Student: What is the target, and where does the binder sit?

Tutor: It is a YfcE family phosphodiesterase from Bacteroidota, possibly just one domain. The modelled site spans helices, strands and loops. Every structure and binding outcome here is predicted by computer rather than measured.

Student: The target sequence is: MATSLTIFFYCCSRIVRRILALSDTHGYWDKALIPYIEAADEIWHAGDIGDLGPFLSWCNNKTLRMVWGNIDTINLRTLFSETLYFKCESLHVCMVHIAGKAHKHPQSVKAFLNQNPTDILVCGHSHMCQIAQNLPYSRWFINPGACGKEGFHRIRTAVQFAIKDAQLLNVEVIEFGKRALSL

The starting binder, a nanobody, is: QVQLVESGGGLVQAGGSLRLSCAASGRTDGIRLVGWFRQAPGKERESVAAIELKGGSTHYADSVKGRFTISRDNSKNTVYLQMNSLKPEDTAVYYCAALVLVNTPDQEFDVYWGQGTQVTVSS

In silico complex, binder last:
């Protein structure tokens, strides 16, 4: 017979949280993001936000998590934190704009991660998309790259994934096209 | 949860003035930023002005700077948009939106929208 324990396991095994991670928009928000924003439950922005207006105009019933980056003004730094440490579906997430590369972090970041067990480390700043796992300071590292037009990156990117049963699933780099070249 | 209600829209001649109101109700203690947005027919929704409620900082789109003023009345949980020297190109549905801190330990934000109020500026 079906028991409350069987129903409980069925419900728990179907919990999925869909995440869109992006960074370094620098005030440019590509409309190609809209279907990914609509599909996500949470939007994580790893800093260098710039103008929030276009982004906010697309958000309905979304959880937003944002940190400020090195180009963000005092207004945004008052609204958001430099570092976020939070839980998402039983996983601990640390988000900070400047965290270096998957195997090489600034000392302040290493100190934080040593004191705060972290499953997912999310950052931006370098404008270079990097996804790695099984790392000394976290289980996963995600730099979604730059979504905006400012910087030296060749391709504008974001990263989407799902969290289910304490695992990252369907990790996908989204490519929006080349950064505009100036002459 | 937060509810936002816009009022004060209407028909006005070019050069005239209107004052829009955005009244907030519900759990308003988490509101951190209130912005005015507008959408003209066939155009994308665009930001117009914003006010940060903690520090009082304001921001304006270039197209409205010097003509529009955003302000607040904390005793009534209301944000205003004073629109002066109105032009036909200001014709749009005006929306207010709030960025709300809904989970302080995790610093989780949500965005809440009003239903909009029509502003029509005749030439």
């Amino acid at each position: 017979m079906a028991t409350s324990l069987t129903i409980f396991f069925y419900c728990c095994s179907r919990i999925v949280r869909r995440i869109l991670a992006l960074s370094d928009t620098h005030g440019y928000w590509d409309k190609a993001l809209i279907p990914y924003i609509e599909a996500a439950d949470e939007i994580w922005h790893a800093g260098d936000i710039g103008d929030l207006g276009p982004f906010l105009s697309w958000c309905n019933n979304k959880t937003l998590r944002m940190v400020w980056g090195n180009i963000d003004t005092i207004n945004l730094r008052t609204l958001f934190s430099e570092t976020l440490y939070f839980k998402c579906e039983s996983l601990h997430v640390c988000m900070v704009h400047i965290a270096g590369k998957a195997h090489k972090h600034p000392q302040s970041v290493k100190a934080f991660l040593n004191q705060n067990p972290t499953d997912i480390l999310v950052c931006g700043h370098s404008h270079m998309c990097q996804i790695a796992q099984n790392l000394p300071y976290s289980r996963w590292f995600i730099n979604p790259g730059a979504c905006g037009k400012e910087g030296f990156h060749r391709i504008r990117t974001a990263v989407q994934f799902a969290i289910k049963d304490a695992q990252l699933l369907n990790v996908e780099v989204i490519e929006f096209g080349k950064r505009a070249l100036s002459l | 949860q937060v509810q936002l209600v816009e009022s004060g829209g209407g028909l006005v001649q070019a050069g005239g003035s209107l004052r829009l109101s955005c009244a907030a109700s519900g759990r308003t203690d988490g509101i951190r930023l209130v912005g005015w947005f507008r959408q003209a027919p066939g155009k994308e929704r665009e930001s117009v002005a914003a006010i940060e409620l903690k520090g009082g900082s304001t921001h304006y789109a270039d197209s409205v700077k010097g003509r529009f003023t955003i302000s607040r009345d904390n005793s009534k949980n209301t944000v205003y948009l004073q629109m002066n020297s109105l032009k036909p190109e200001d014709t749009a549905v005006y929306y207010c939106a709030a960025l709300v801190l809904v989970n302080t330990p995790d610093q989780e934000f949500d965005v809440y929208w009003g239903q909009g109020t029509q502003v029509t500026v005749s030439s």

Numbering runs sequentially along each chain, with no antibody scheme. In the binder's CDR2, E52 rests on target L79. Would E to I at position 52 improve, impair or maintain binding?

Tutor: It likely improves it greatly, and becomes the running best. I52 packs on target N75 and L79. A hydrocarbon side chain probably suits that leucine better than a charge does.

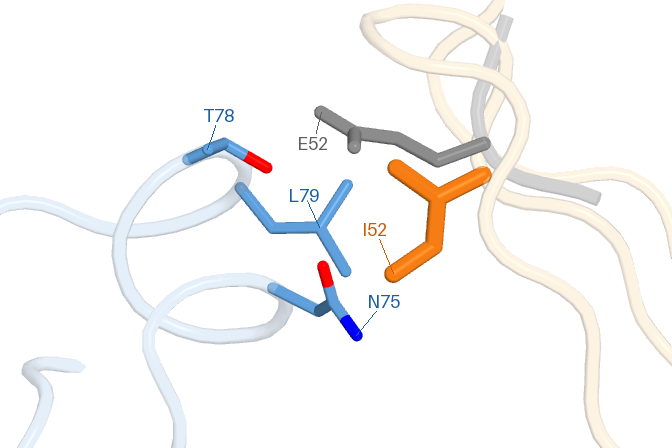
E to I at position 52 near target N75, T78 and L79, with the old side chain gray, the new orange and the target blue. In every panel, a dashed line is a polar contact in that particular model; the discussion ignores those that don't recur across predictions.

Student: Binder S57 hydrogen-bonds to target N75, L99 packs on F80, and D110 grazes K62 and T63. Is binding worse after S to G at position 57, L to K at 99 and D to S at 110?

Tutor: Yes, it is predicted to be far worse, with no reliable placement of the binder. Burying lysine near F80 could be costly, but the substitutions cannot be separated.

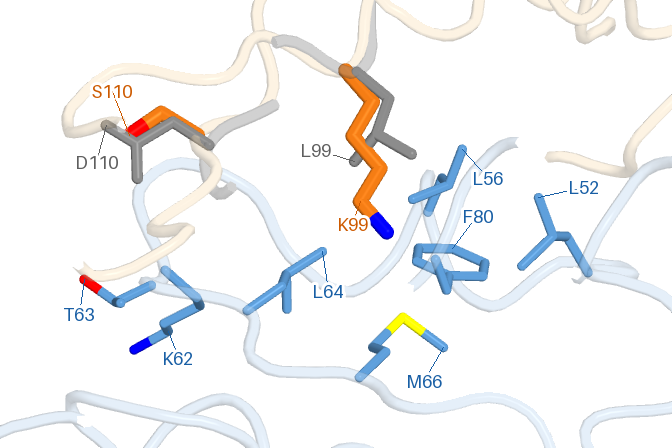
L to K at position 99 and D to S at 110, near target K62, T63 and F80.

Student: Binder L33 touches target L79, L99 touches F80, and E108 salt-bridges to R65. Should we expect improvement from L to W at position 33, L to V at 99 and E to L at 108?

Tutor: No, expect a decline. W33 adds target L56, but V99 trades F80 for L56, the salt bridge disappears, and binder I52 leaves L79. Any of these might contribute.

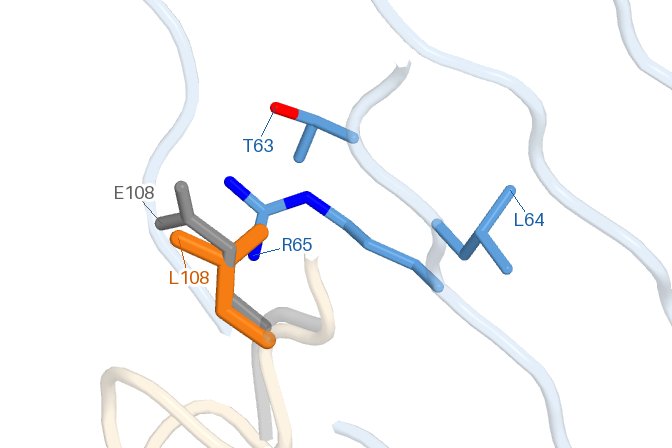
E to L at position 108, near target T63, L64 and R65.

Student: Binder F109, in CDR3, pairs backbones with target L64 and packs on L64 and F80. Does F to W at position 109 reduce binding?

Tutor: No, predicted binding holds. W109 keeps those contacts and gains target L79 while binder L33 loses it, perhaps an even exchange.

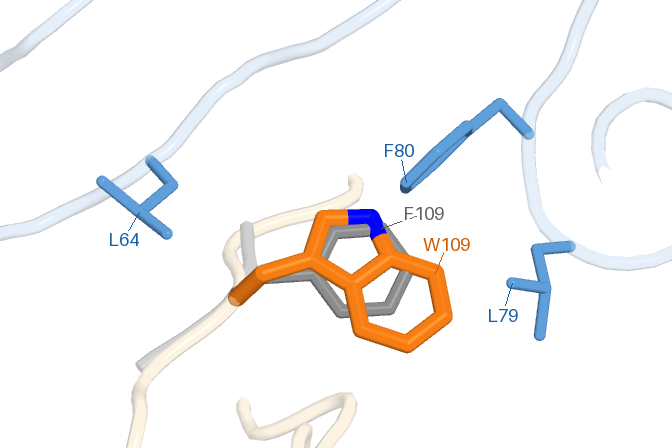
F to W at position 109, near target L64, L79 and F80.

Student: Binder R32 skims target L79, I52 packs on N75 and L79, and D110 grazes K62 and T63. Would I regret ordering R to Y at position 32, I to T at 52 and D to V at 110?

Tutor: Probably; modelled binding gets far worse. Y32 packs on target L79, but binder L33 loses it, T52 makes no stable contact, and V110 remains marginal. Losing isoleucine is a plausible cause, though not isolated here.

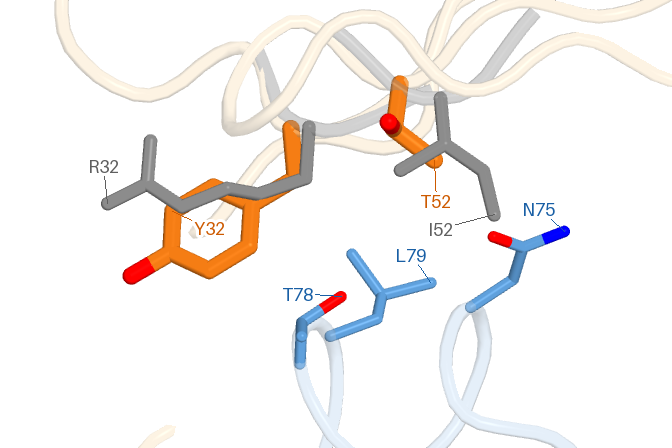
I to T at position 52 and R to Y at 32, near target N75, T78 and L79.

Student: Binder D106 has a backbone hydrogen bond to target R65 and lies against F86. What is your estimate for D to Y at position 106?

Tutor: It likely maintains binding. Y106 keeps both and adds target K87. A backbone bond presumably depends little on the side chain.

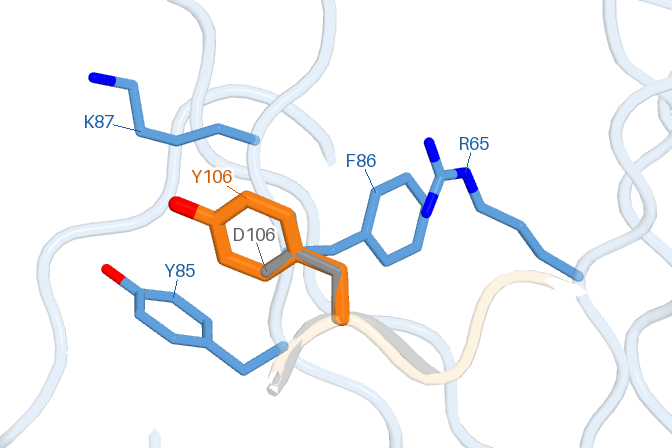
D to Y at position 106, near target R65, F86 and K87.

Student: Binder L99 sits against target F80. Is L to I at position 99 worse than the running best?

Tutor: Yes, it is predicted to bind worse. Like valine earlier, I99 meets target L56 instead of F80, and binder I52 loses L79, despite gains elsewhere. Branching close to the backbone seems a poor fit here.

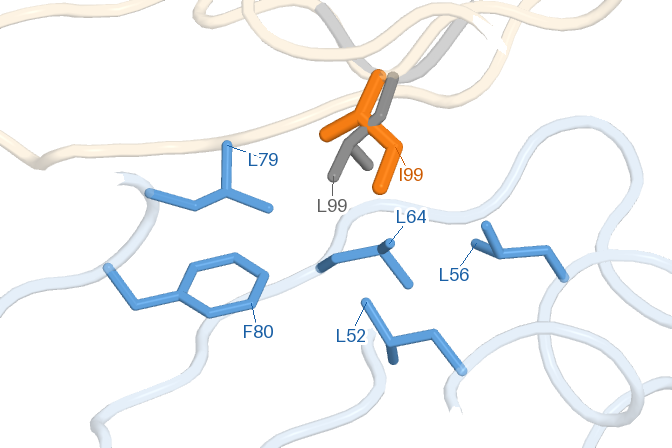
L to I at position 99, near target L56, L79 and F80.

Student: Binder S57 hydrogen-bonds to target N75. Should S to R at position 57 help?

Tutor: No, expect no meaningful change. R57 packs on target I74 and N75, which may offset the lost bond.

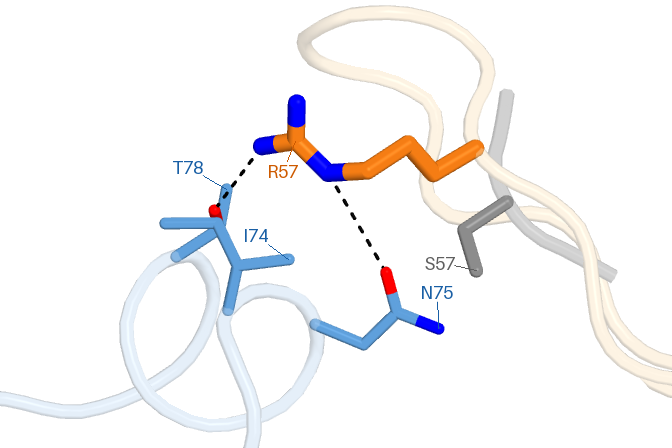
S to R at position 57, near target I74, N75 and T78.

Student: Binder Q107 hydrogen-bonds to target S81 and packs on L84. Does Q to G at position 107 reduce binding?

Tutor: No, it increases predicted binding, and this candidate becomes the running best. G107 only brushes target L64, R65, M66 and L84, so contacts do not explain the gain. Glycine may let the loop settle more comfortably.

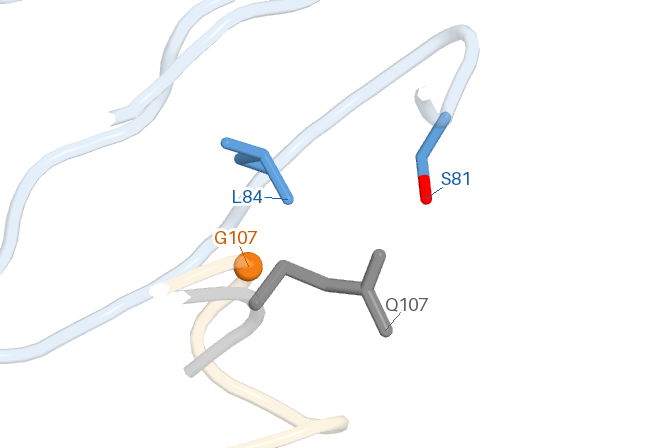
Q to G at position 107, near target S81 and L84.

Student: Binder L33, in CDR1, leans on target L79. Would I regret L to P at position 33?

Tutor: Probably; predicted binding gets much worse. P33 still touches L79, while binder V111 shifts from target C59 to L64. Proline's rigid ring and missing backbone NH may distort the binder.

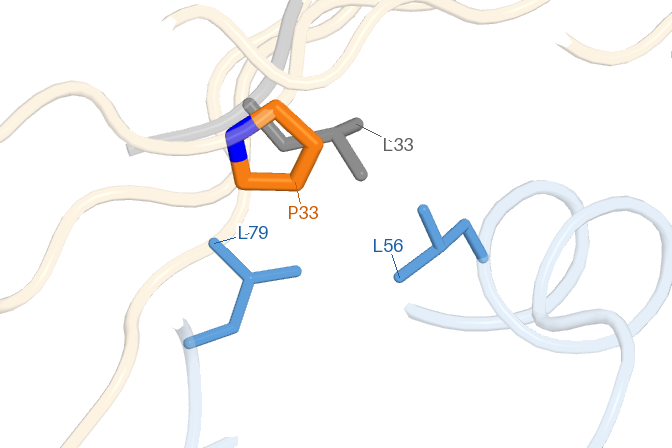
L to P at position 33, near target L56 and L79.

Student: Binder D106 still engages target R65 and F86. How would you judge D to E at position 106?

Tutor: It likely maintains binding. E106 keeps both contacts and hydrogen-bonds to the backbone of target K87, again suggesting a tolerant position.

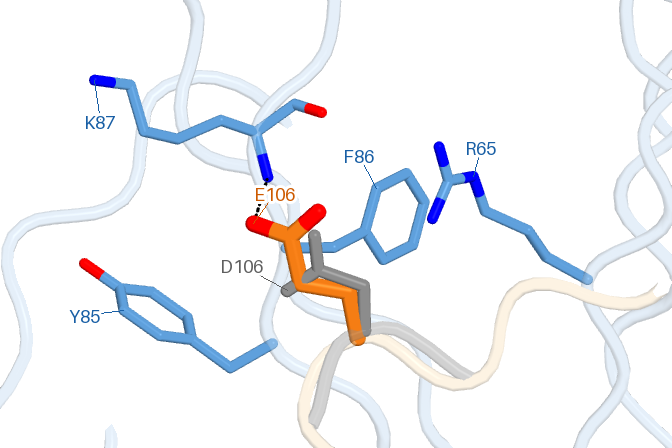
D to E at position 106, near target R65, F86 and K87.

Student: Binder G107 lightly touches target L64, R65, M66 and L84. Is the binder worse after G to Y at position 107?

Tutor: Yes, it is expected to bind worse. Y107 packs on L84, as glutamine did, yet both trail glycine. Small size or backbone freedom apparently matters more.

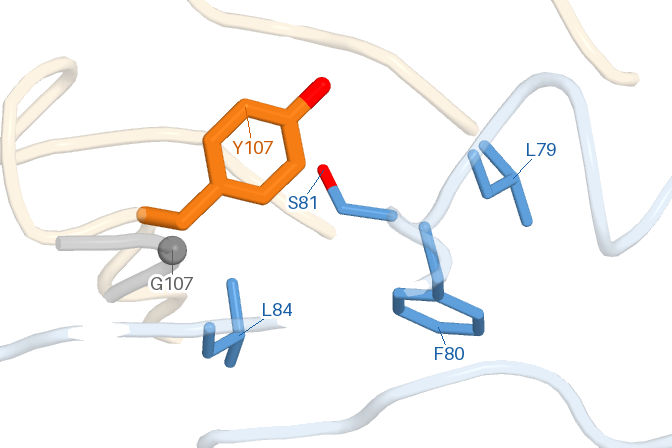
G to Y at position 107, near target F80, S81 and L84.

Student: Binder L33 touches target L79, E108 packs on T63 and salt-bridges to R65, and D110 grazes K62 and T63. Should we expect improvement from L to Y at position 33, E to A at 108 and D to R at 110?

Tutor: Yes, improvement is expected, and all three enter the running best. Y33 spans target L52, L56 and L79. R110 hydrogen-bonds to N61 and T63 and packs on N61 and K62, while A108 gives up the salt bridge. Wider coverage of the leucines may help, but no substitution earns the credit alone.

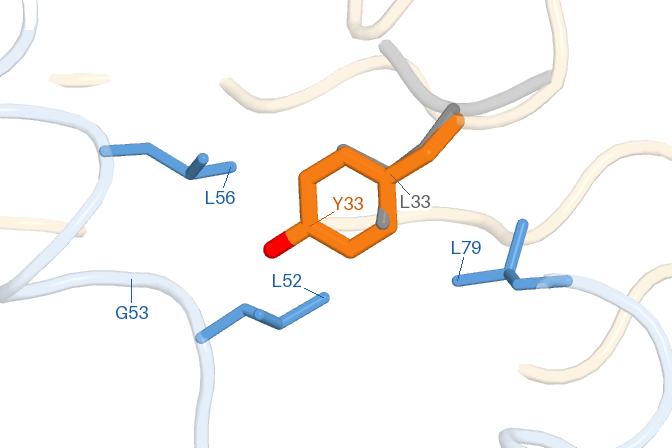
L to Y at position 33, near target L52, L56 and L79.

Student: Given those contacts with target N61, K62 and T63, does R to H at position 110 reduce binding?

Tutor: No, modelled binding holds. H110 touches only T63, keeping a hydrogen bond, so arginine's further reach seems dispensable.

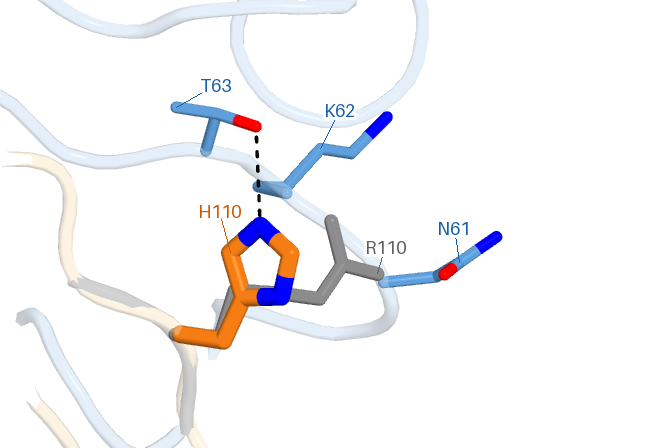
R to H at position 110, near target N61, K62 and T63.

Student: Binder G55 has no lasting target contact. Would I regret G to T at position 55?

Tutor: Not really; predicted binding is essentially unchanged. T55 hydrogen-bonds to target N75 and packs on T78, but may merely swap water for a similar partner.

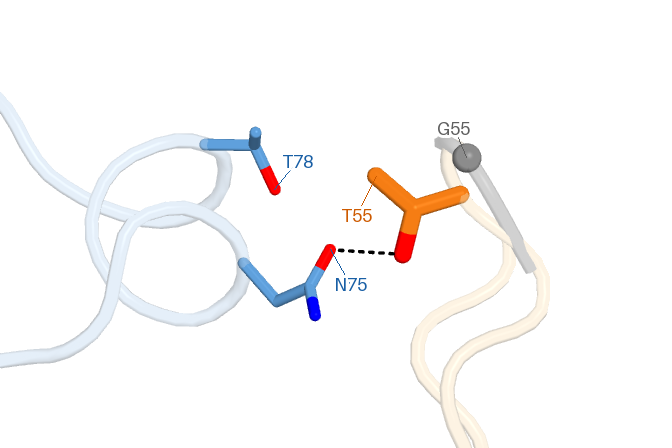
G to T at position 55, near target N75 and T78.

Student: Binder A108 just skims target T63, L64 and R65. What would A to P at position 108 do?

Tutor: It likely maintains binding. P108 packs on T63 and R65. Binder D106 leaves R65 and F86 for L84, and binder S57 loses its bond to N75, so those contacts appear replaceable.

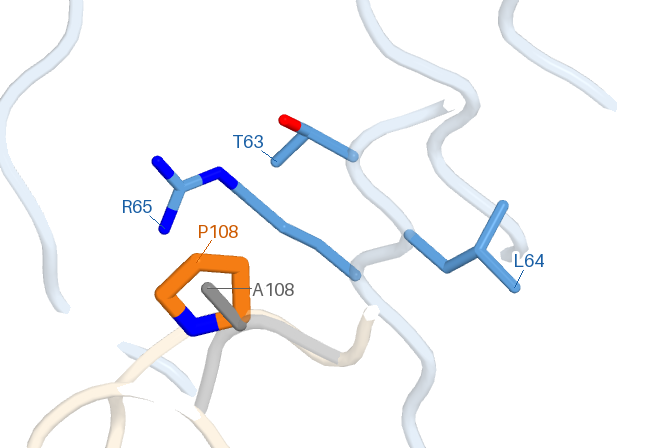
A to P at position 108, near target T63, L64 and R65.

Student: From that same lightly touching alanine, is A to I at position 108 worse than the running best?

Tutor: No, it is predicted to bind about the same. I108 also packs on target T63 and R65, where extra hydrocarbon against polar residues probably offers little.

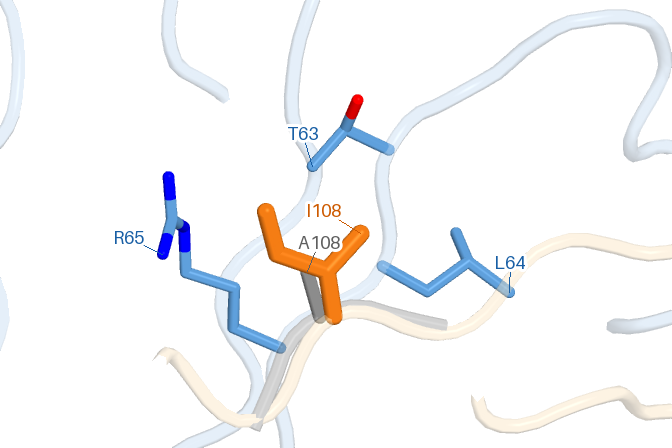
A to I at position 108, near target T63, L64 and R65.

Student: Which design is best overall?

Tutor: The one carrying Y33, I52, G107, A108 and R110. It is predicted to bind far better than the start, with a confidently modelled interface.

Its sequence is: QVQLVESGGGLVQAGGSLRLSCAASGRTDGIRYVGWFRQAPGKERESVAAIILKGGSTHYADSVKGRFTISRDNSKNTVYLQMNSLKPEDTAVYYCAALVLVNTPDGAFRVYWGQGTQVTVSS

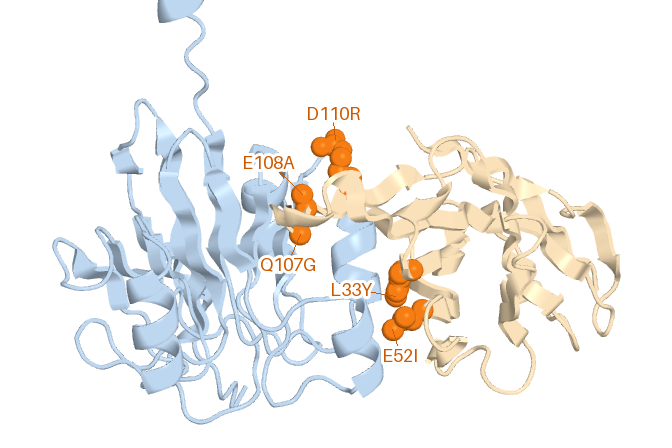
The final complex, with the target pale blue, the binder pale orange and side chains that differ from the start as orange spheres.

Student: What does this target want from a binder?

Tutor: The predictions favor hydrophobic cover for target L52, L56, L79 and F80, supplied by binder Y33, L99 and an aromatic at 109, whose backbone pairs with target L64. They also favor isoleucine at 52, beside target N75, and glycine at 107. Arginine or histidine at 110 can hydrogen-bond to target T63.

Binder framework residues complete the interface, though none was varied: F37 on target G53 and S57, W113 on S57 and C59, and E44 in a salt bridge with K31.

Binder positions 55, 57, 106 and 108 tolerate the single substitutions tried, with no clear predicted gain from extra contacts. The predictions argue against proline at 33, isoleucine in place of L99, a return to glutamate at 52, and bulk at 107.